The starting design is a 123-residue nanobody that sits against a MarR family transcriptional regulator, mainly through its CDR3 loop. None of the binders here has been made or assayed; structures and outcomes alike are computed.

Target sequence: MAAKESKKGKARGGGIRVRRAYDPPEPEDGARVLVDRLWPRGLAKEDAQLDEWCKDVAPSAELRKWYGHEEERFAEFAERYRGELAEGAAAAAVERLRELAADGPLTLLTATKEVPRSNAAVLGEVLRGEG

Starting nanobody: DVQLVESGGGLVQPGGSLRLSCAASGRTSSVNAMGWFRQAPGKEREFIGAINLIDGRTYYALSEKGRFTISRDNSKNTLYLQMNSLRPEDTAVYYCAASSLKYSTTAETYDYWGQGTLVTVSS

Co-folded model of the target and the binder:
């Protein structure tokens, strides 16, 4: 049986995953990077098992407050957030995270409850070149 | 626990150079990064740069323009900050810090701190 193309075989195999910071760590996570501006409420540092906290890629406070996690605003949020990721410190951090992902599996962590509509989901697409 | 002791601060003329050292002792296996912060009079503590102790890679605040270089000796218990082309605005207390995270530019994630060493740049 040809193994389905898996991501944990070599550095390439793991790819980029998005998970909640509150979910239990998994060995397949690889590098665990928090991408929110604020530390997740109620999460002890030792329980998070983070490798990195990369605040430079978090959405601006203004954009986050405007979004308010309103579902109908997500499309505009994603477009504006991609714009923030293209400039300044955020762009440099995006390049660094791409280098990290090339070295092995990378898991982006967020406290956001609705992961598919999170900053981390958008960032994951940017890191994969989707968009 | 981890103890950090900075040394090498002092008075230096504008344009001069200075190398700070930070000796780490104790449970150094509990930290994954060591770095430097500074605090100028009347300002907030500012991240300068750090080294990931696991892979040896250094990283710097985006605002850092390459005048400062972080390195460590082979024992990996001593961290250095080489500061070149010093200016009066570099006057600050310089702090060594260590974190259980491999990467963070945020002081609140650095668990251990030295007492600081004063660098004064003045003619």
């Amino acid at each position: 049986m040809a193994a389905k193309e898996s991501k944990k075989g070599k550095a390439r195999g793991g790819g980029i995953r998005v998970r909640r910071a509150y979910d239990p760590p998994e060995p397949e996570d690889g590098a665990r990077v928090l991408v929110d501006r604020l530390w997740p409420r109620g999460l002890a540092k030792e329980d998070a098992q983070l490798d990195e906290w990369c605040k430079d890629v978090a959405p601006s406070a203004e954009l986050r407050k405007w979004y308010g996690h309103e579902e109908e605003r997500f499309a505009e949020f994603a477009e504006r957030y991609r714009g923030e990721l293209a400039e300044g410190a955020a762009a440099a951090a995006v390049e660094r995270l791409r280098e990290l992902a090339a070295d092995g599996p990378l898991t982006l962590l967020t406290a956001t409850k609705e992961v598919p509509r999170s900053n981390a989901a958008v960032l994951g697409e940017v890191l994969r070149g989707e968009g | 626990d981890v103890q950090l002791v900075e040394s090498g601060g002092g008075l230096v003329q504008p344009g001069g150079s200075l190398r700070l050292s930070c000796a780490a002792s104790g449970r150094t296996s509990s930290v994954n990064a060591m770095g430097w912060f500074r605090q100028a009079p009347g300002k907030e503590r500012e991240f300068i740069g750090a080294i990931n102790l696991i892979d040896g890679r250094t990283y710097y605040a985006l605002s850092e323009k390459g005048r400062f270089t972080i390195s460590r000796d082979n024992s990996k218990n001593t961290l250095y900050l080489q500061m070149n082309s010093l200016r009066p605005e570099d006057t600050a207390v310089y702090y060594c810090a260590a974190s259980s995270l491999k990467y963070s530019t945020t002081a609140e994630t650095y668990d251990y701190w030295g007492q600081g060493t004063l660098v004064t740049v003045s003619s």

Numbering is sequential along each chain, not by an antibody scheme. Binder Lys102 and Tyr103 pair their backbones with target Asp51 and Trp53, while binder Ser100, Leu101, Thr109 and Asp111 gather around target Lys45. Outside CDR3, binder Arg57 forms a salt bridge with target Asp103, and framework Leu62 rests on target Gly88 and Ala89. This design is the first lead, and a change is carried forward only when it improves on the current lead.

With Y103W, predicted affinity is lower than that of the starting design. The binder's tyrosine lies against target Glu52 and Arg96, whereas the tryptophan design cannot be placed reliably. The larger ring may fit poorly in the loop as it stands.

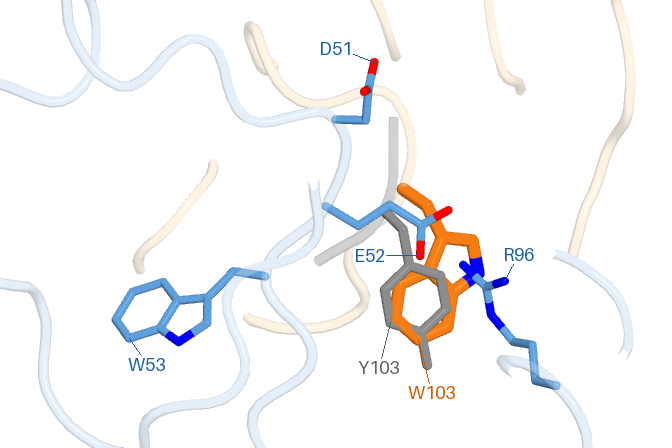
Y103W beside target Asp51, Glu52, Trp53 and Arg96, with the old side chain gray, the new one orange and target residues blue. These views use one predicted model apiece and draw its polar contacts as dashes; the description keeps to bonds found in a majority of the models.

T106W is classed as neutral for predicted affinity. Threonine and tryptophan at this CDR3 position both lean on target Lys55, so the extra bulk finds no new partner here.

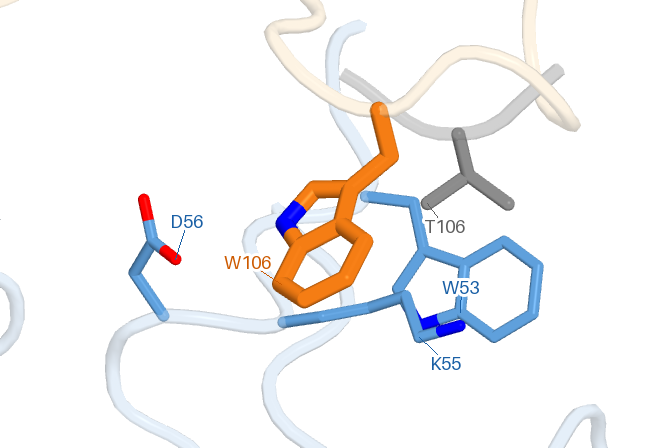
T106W with target Trp53, Lys55 and Asp56.

Introduced into the starting design, E108D produces a gain in predicted binding and becomes the current lead. Binder Glu108 only grazes target Trp53, and the shorter aspartate, which keeps the charge, has no lasting contact. The contacts do not explain the gain.

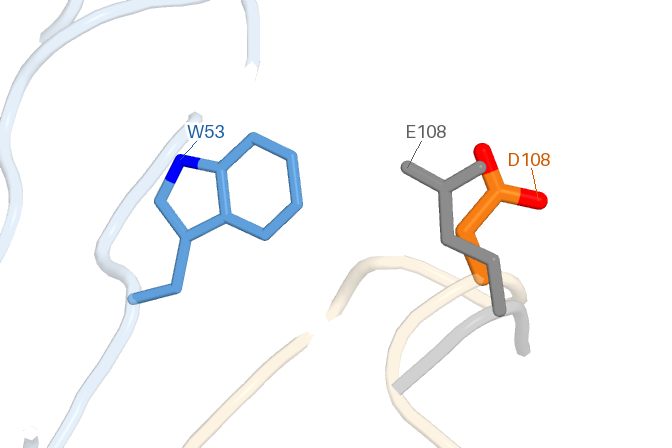
E108D near target Trp53.

The design combining N52Y, L53K, S99G and S100P has far lower predicted affinity than the current lead, and no dependable placement. In the lead, binder Asn52 and Leu53 make no regular target contact, while Ser99 brushes target Lys45 and Ser100 hydrogen-bonds to it. Proline removes that hydroxyl and, beside a flexible glycine, could reshape CDR3, but no change can be blamed individually.

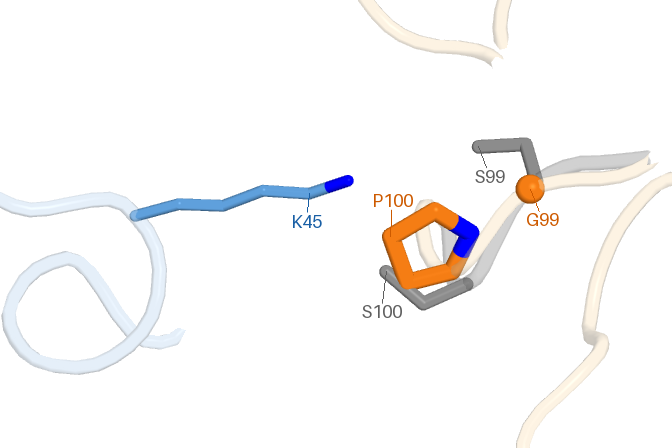
S100P and S99G near target Lys45, with the variant laid onto the earlier pose.

Y103N falls in the strongly affinity-reducing class by prediction. The lead's Tyr103 touches target Glu52, Cys54 and Arg96 and shares a backbone hydrogen bond with target Trp53. With asparagine, no convincing complex emerges, suggesting that a small amide cannot replace a ring lying against the long glutamate and arginine side chains.

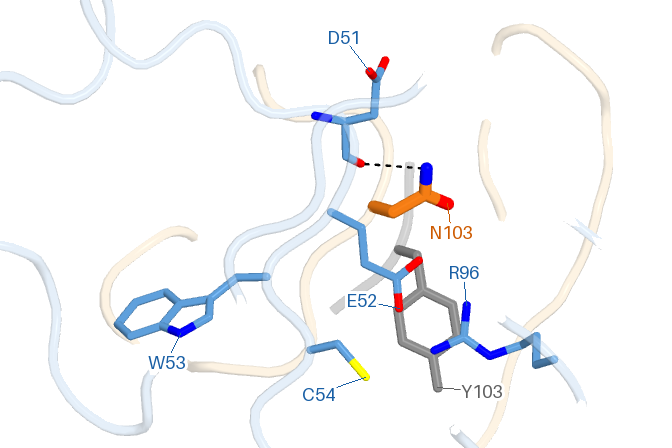
Y103N with target Asp51, Glu52, Trp53, Cys54 and Arg96.

Together, R57K, S100P, Y103D and T109I produce a large loss in modelled binding and leave the placement uncertain. All four positions touch the target in the lead, including binder Thr109 at target Lys45 and Trp53. Replacing the binder's tyrosine with an acid beside target Glu52 could be repulsive, although the effects cannot be separated.

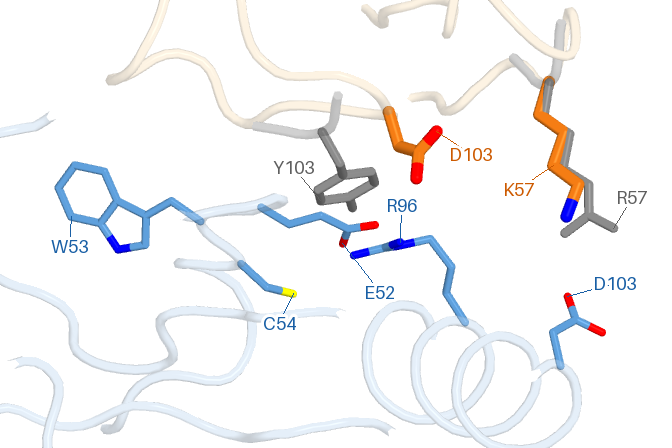
Y103D and R57K laid onto the earlier pose, with target Glu52, Trp53, Cys54, Arg96 and Asp103.

For L53W, expected affinity is lower than the current lead's. This CDR2 leucine has no persistent target contact, and the tryptophan design has no trustworthy pose, so the contacts offer no explanation.

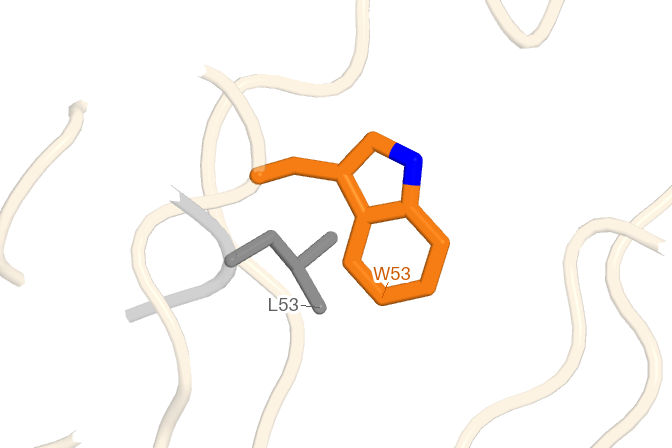
L53W, with no target residue close enough to draw.

R57H is computed to be strongly affinity-reducing. Binder Arg57 reaches from CDR2 to pair with target Asp103, while the histidine design has no settled position. Histidine is shorter and mostly uncharged, so it probably cannot sustain that salt bridge.

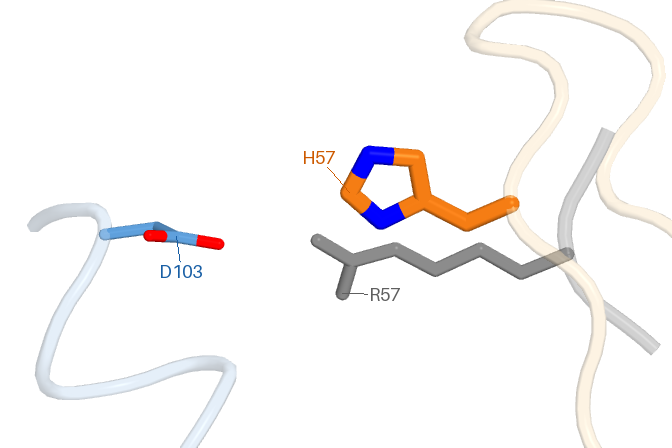
R57H with target Asp103.

Placed in the current lead, T106E brings a gain in predicted binding and is carried forward with E108D. The glutamate retains threonine's packing against target Trp53 and Lys55 and adds a salt bridge to that lysine, a plausible source of the improvement. Binder Tyr103 also gains a backbone hydrogen bond with target Asp51.

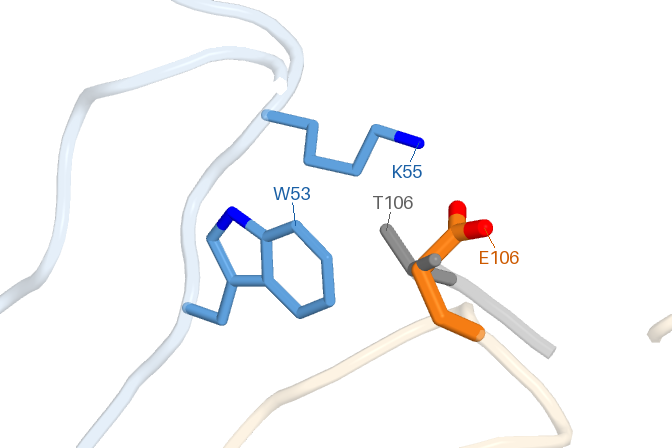
T106E with target Trp53 and Lys55.

With A33T, L101F, Y103W and E106W together, predicted affinity is far higher, and this design becomes the current lead. Binder Phe101 keeps leucine's contacts with target Lys45, Leu50 and Asp51 and extends to Trp39, Glu52 and Trp53, a partly aromatic patch well suited to a phenyl ring. Binder Trp103 still lies against target Glu52 and Arg96, without the earlier backbone bonds. Position 33 in CDR1 has no steady partner before or after.

At binder position 106, tryptophan gives up the salt bridge and the contact with target Trp53, but covers target Lys55 and Asp56 and hydrogen-bonds to the latter. Binder Thr105 now also bonds to Asp56, and binder Asp108 takes over the pairing with Lys55, while binder Thr109 loses its backbone bond to target Lys45. Individually, in the starting design, tryptophan is unfavorable at 103 and neutral at 106. That makes Phe101 a tempting explanation, but it is not isolated, and the changes may depend on one another.

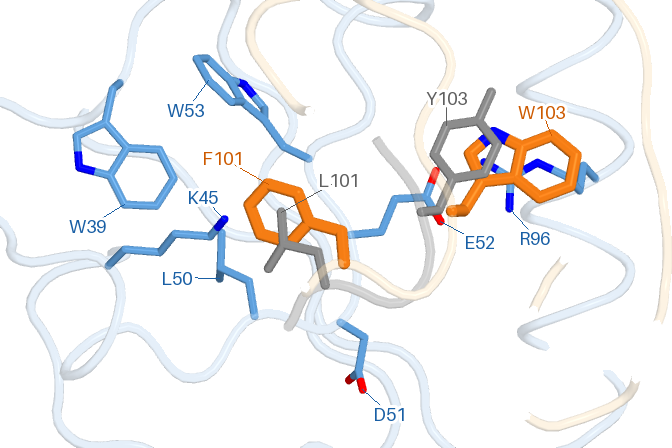
L101F and Y103W with target Trp39, Lys45, Leu50, Asp51, Glu52, Trp53 and Arg96.

I54P counts as neutral for predicted affinity and is not kept. Neither residue at this CDR2 position engages the target consistently. Binder Phe101 loses its contact with target Asp51, at no evident cost.

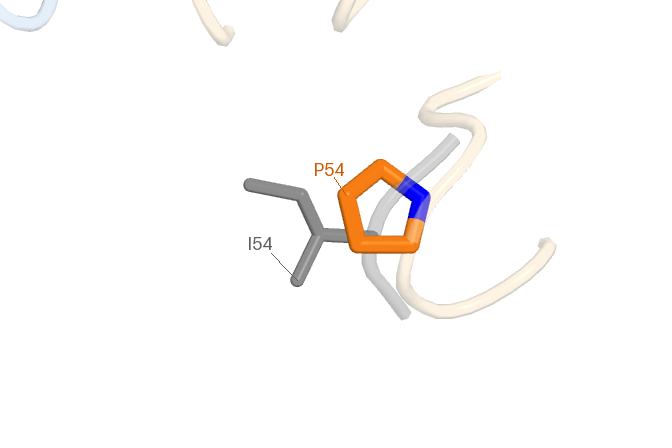
I54P, with no target residue near enough to show.

Added to the current lead, F101H, T105R, W106D and D108A cause a large loss in predicted binding, with no reliable pose. Histidine makes binder position 101 more polar, and alanine removes the salt bridge to target Lys55. Both hydrogen-bond partners of target Asp56 are also replaced, one by a like charge. Any of these could contribute.

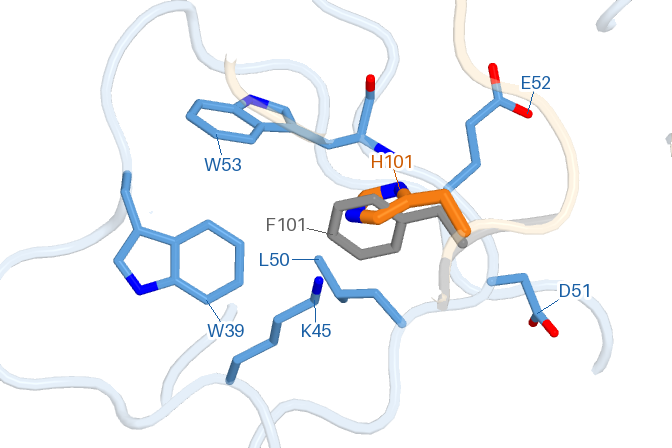
F101H laid onto the earlier pose, among target Trp39, Lys45, Leu50, Asp51, Glu52 and Trp53.

The design carrying S100T, F101G, T105V and D111Y has far lower computed affinity than the current lead, and its placement is unresolved. Glycine removes the binder's phenyl ring, valine lacks the hydroxyl for target Asp56, and tyrosine lacks the charge for target Lys45. Losses of packing and polar contacts probably compound.

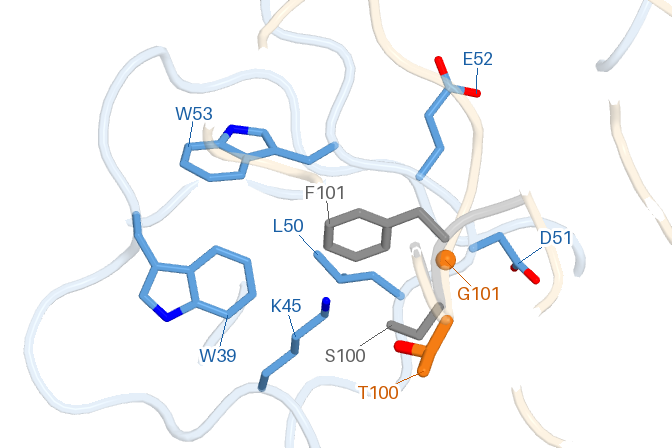
F101G and S100T laid onto the earlier pose, with target Trp39, Lys45, Leu50, Asp51, Glu52 and Trp53.

S100N is predicted to be affinity-neutral, so the lead stands. Binder Ser100 hydrogen-bonds to target Lys45, whereas asparagine holds no stable contact. That bond appears dispensable by itself.

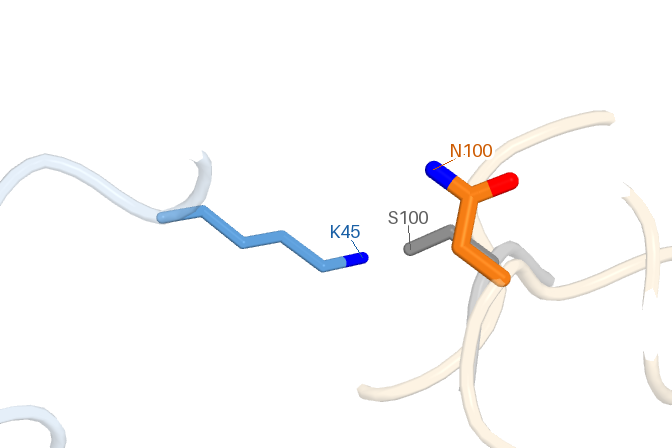
S100N near target Lys45.

In the current lead, W106Y produces a loss in modelled binding. Tyrosine retains tryptophan's contacts with target Lys55 and Asp56, adds hydrogen bonds to their backbones and touches target Cys54. However, the binder shifts and its Thr105 loses the bond to Asp56, which may outweigh the local gains.

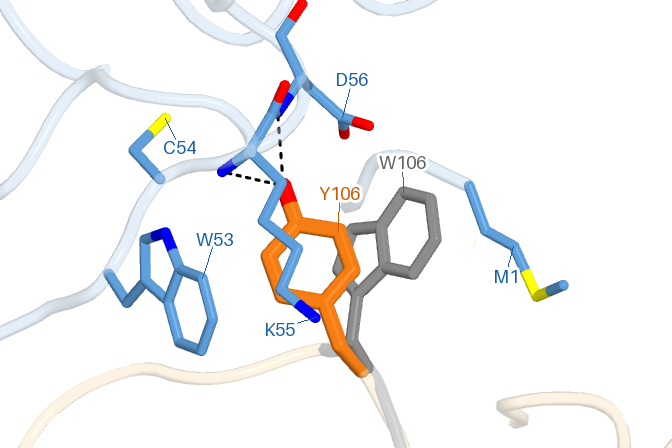
W106Y with the old binder laid onto the new pose, showing target Met1, Trp53, Cys54, Lys55 and Asp56.

With D111W, predicted affinity is lower than the current lead's. Binder Asp111 forms a salt bridge with target Lys45, while tryptophan merely rests against it. The pose moves, and binder Ser100 and Phe101 both lose that lysine, suggesting that the charge pair helps organize this side of the interface.

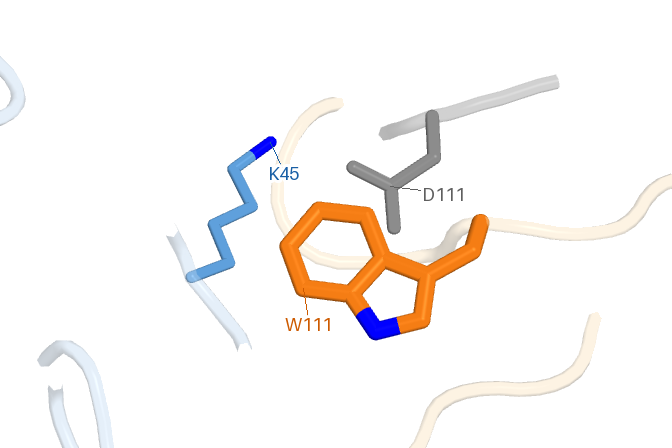
D111W with target Lys45.

The best design overall carries A33T, L101F, Y103W, T106W and E108D relative to the start. It is predicted to bind far better than the starting nanobody, with moderate confidence in the modelled interface.

Final sequence: DVQLVESGGGLVQPGGSLRLSCAASGRTSSVNTMGWFRQAPGKEREFIGAINLIDGRTYYALSEKGRFTISRDNSKNTLYLQMNSLRPEDTAVYYCAASSFKWSTWADTYDYWGQGTLVTVSS

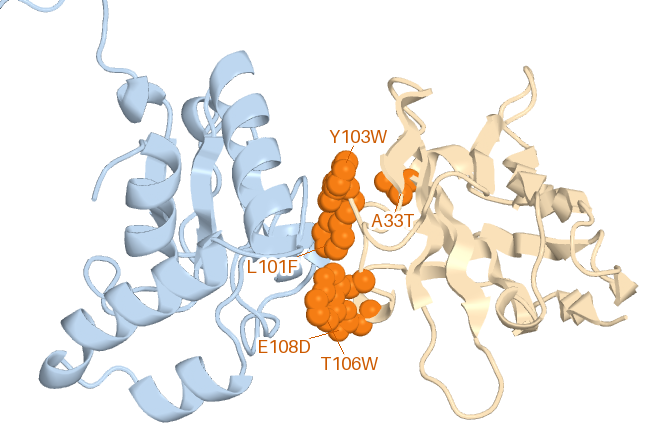
The final complex, with the target pale blue, the binder pale orange and side chains that differ from the start as orange spheres.

The predictions favor a CDR3 that combines aromatic packing with complementary charges. On the binder, that means phenylalanine at 101 against target Trp39, Leu50 and Trp53, an aromatic ring at 103 against target Glu52 and Arg96, and tryptophan at 106 over target Lys55 and Asp56. Binder Asp108 and Asp111 meet target Lys55 and Lys45 respectively, binder Lys102 pairs with target Asp51, and binder Thr105 offers a hydrogen bond to target Asp56. Context matters: tyrosine is preferred at 103 in the starting loop, and glutamate improves on threonine at 106.

The predictions disfavor asparagine at binder position 103, tryptophan at 53 or 111, and tyrosine at 106 in the final loop, as well as combinations that replace several contacting residues with chemically unlike ones. They also favor arginine over histidine at binder position 57, although its salt bridge is not among the final contacts.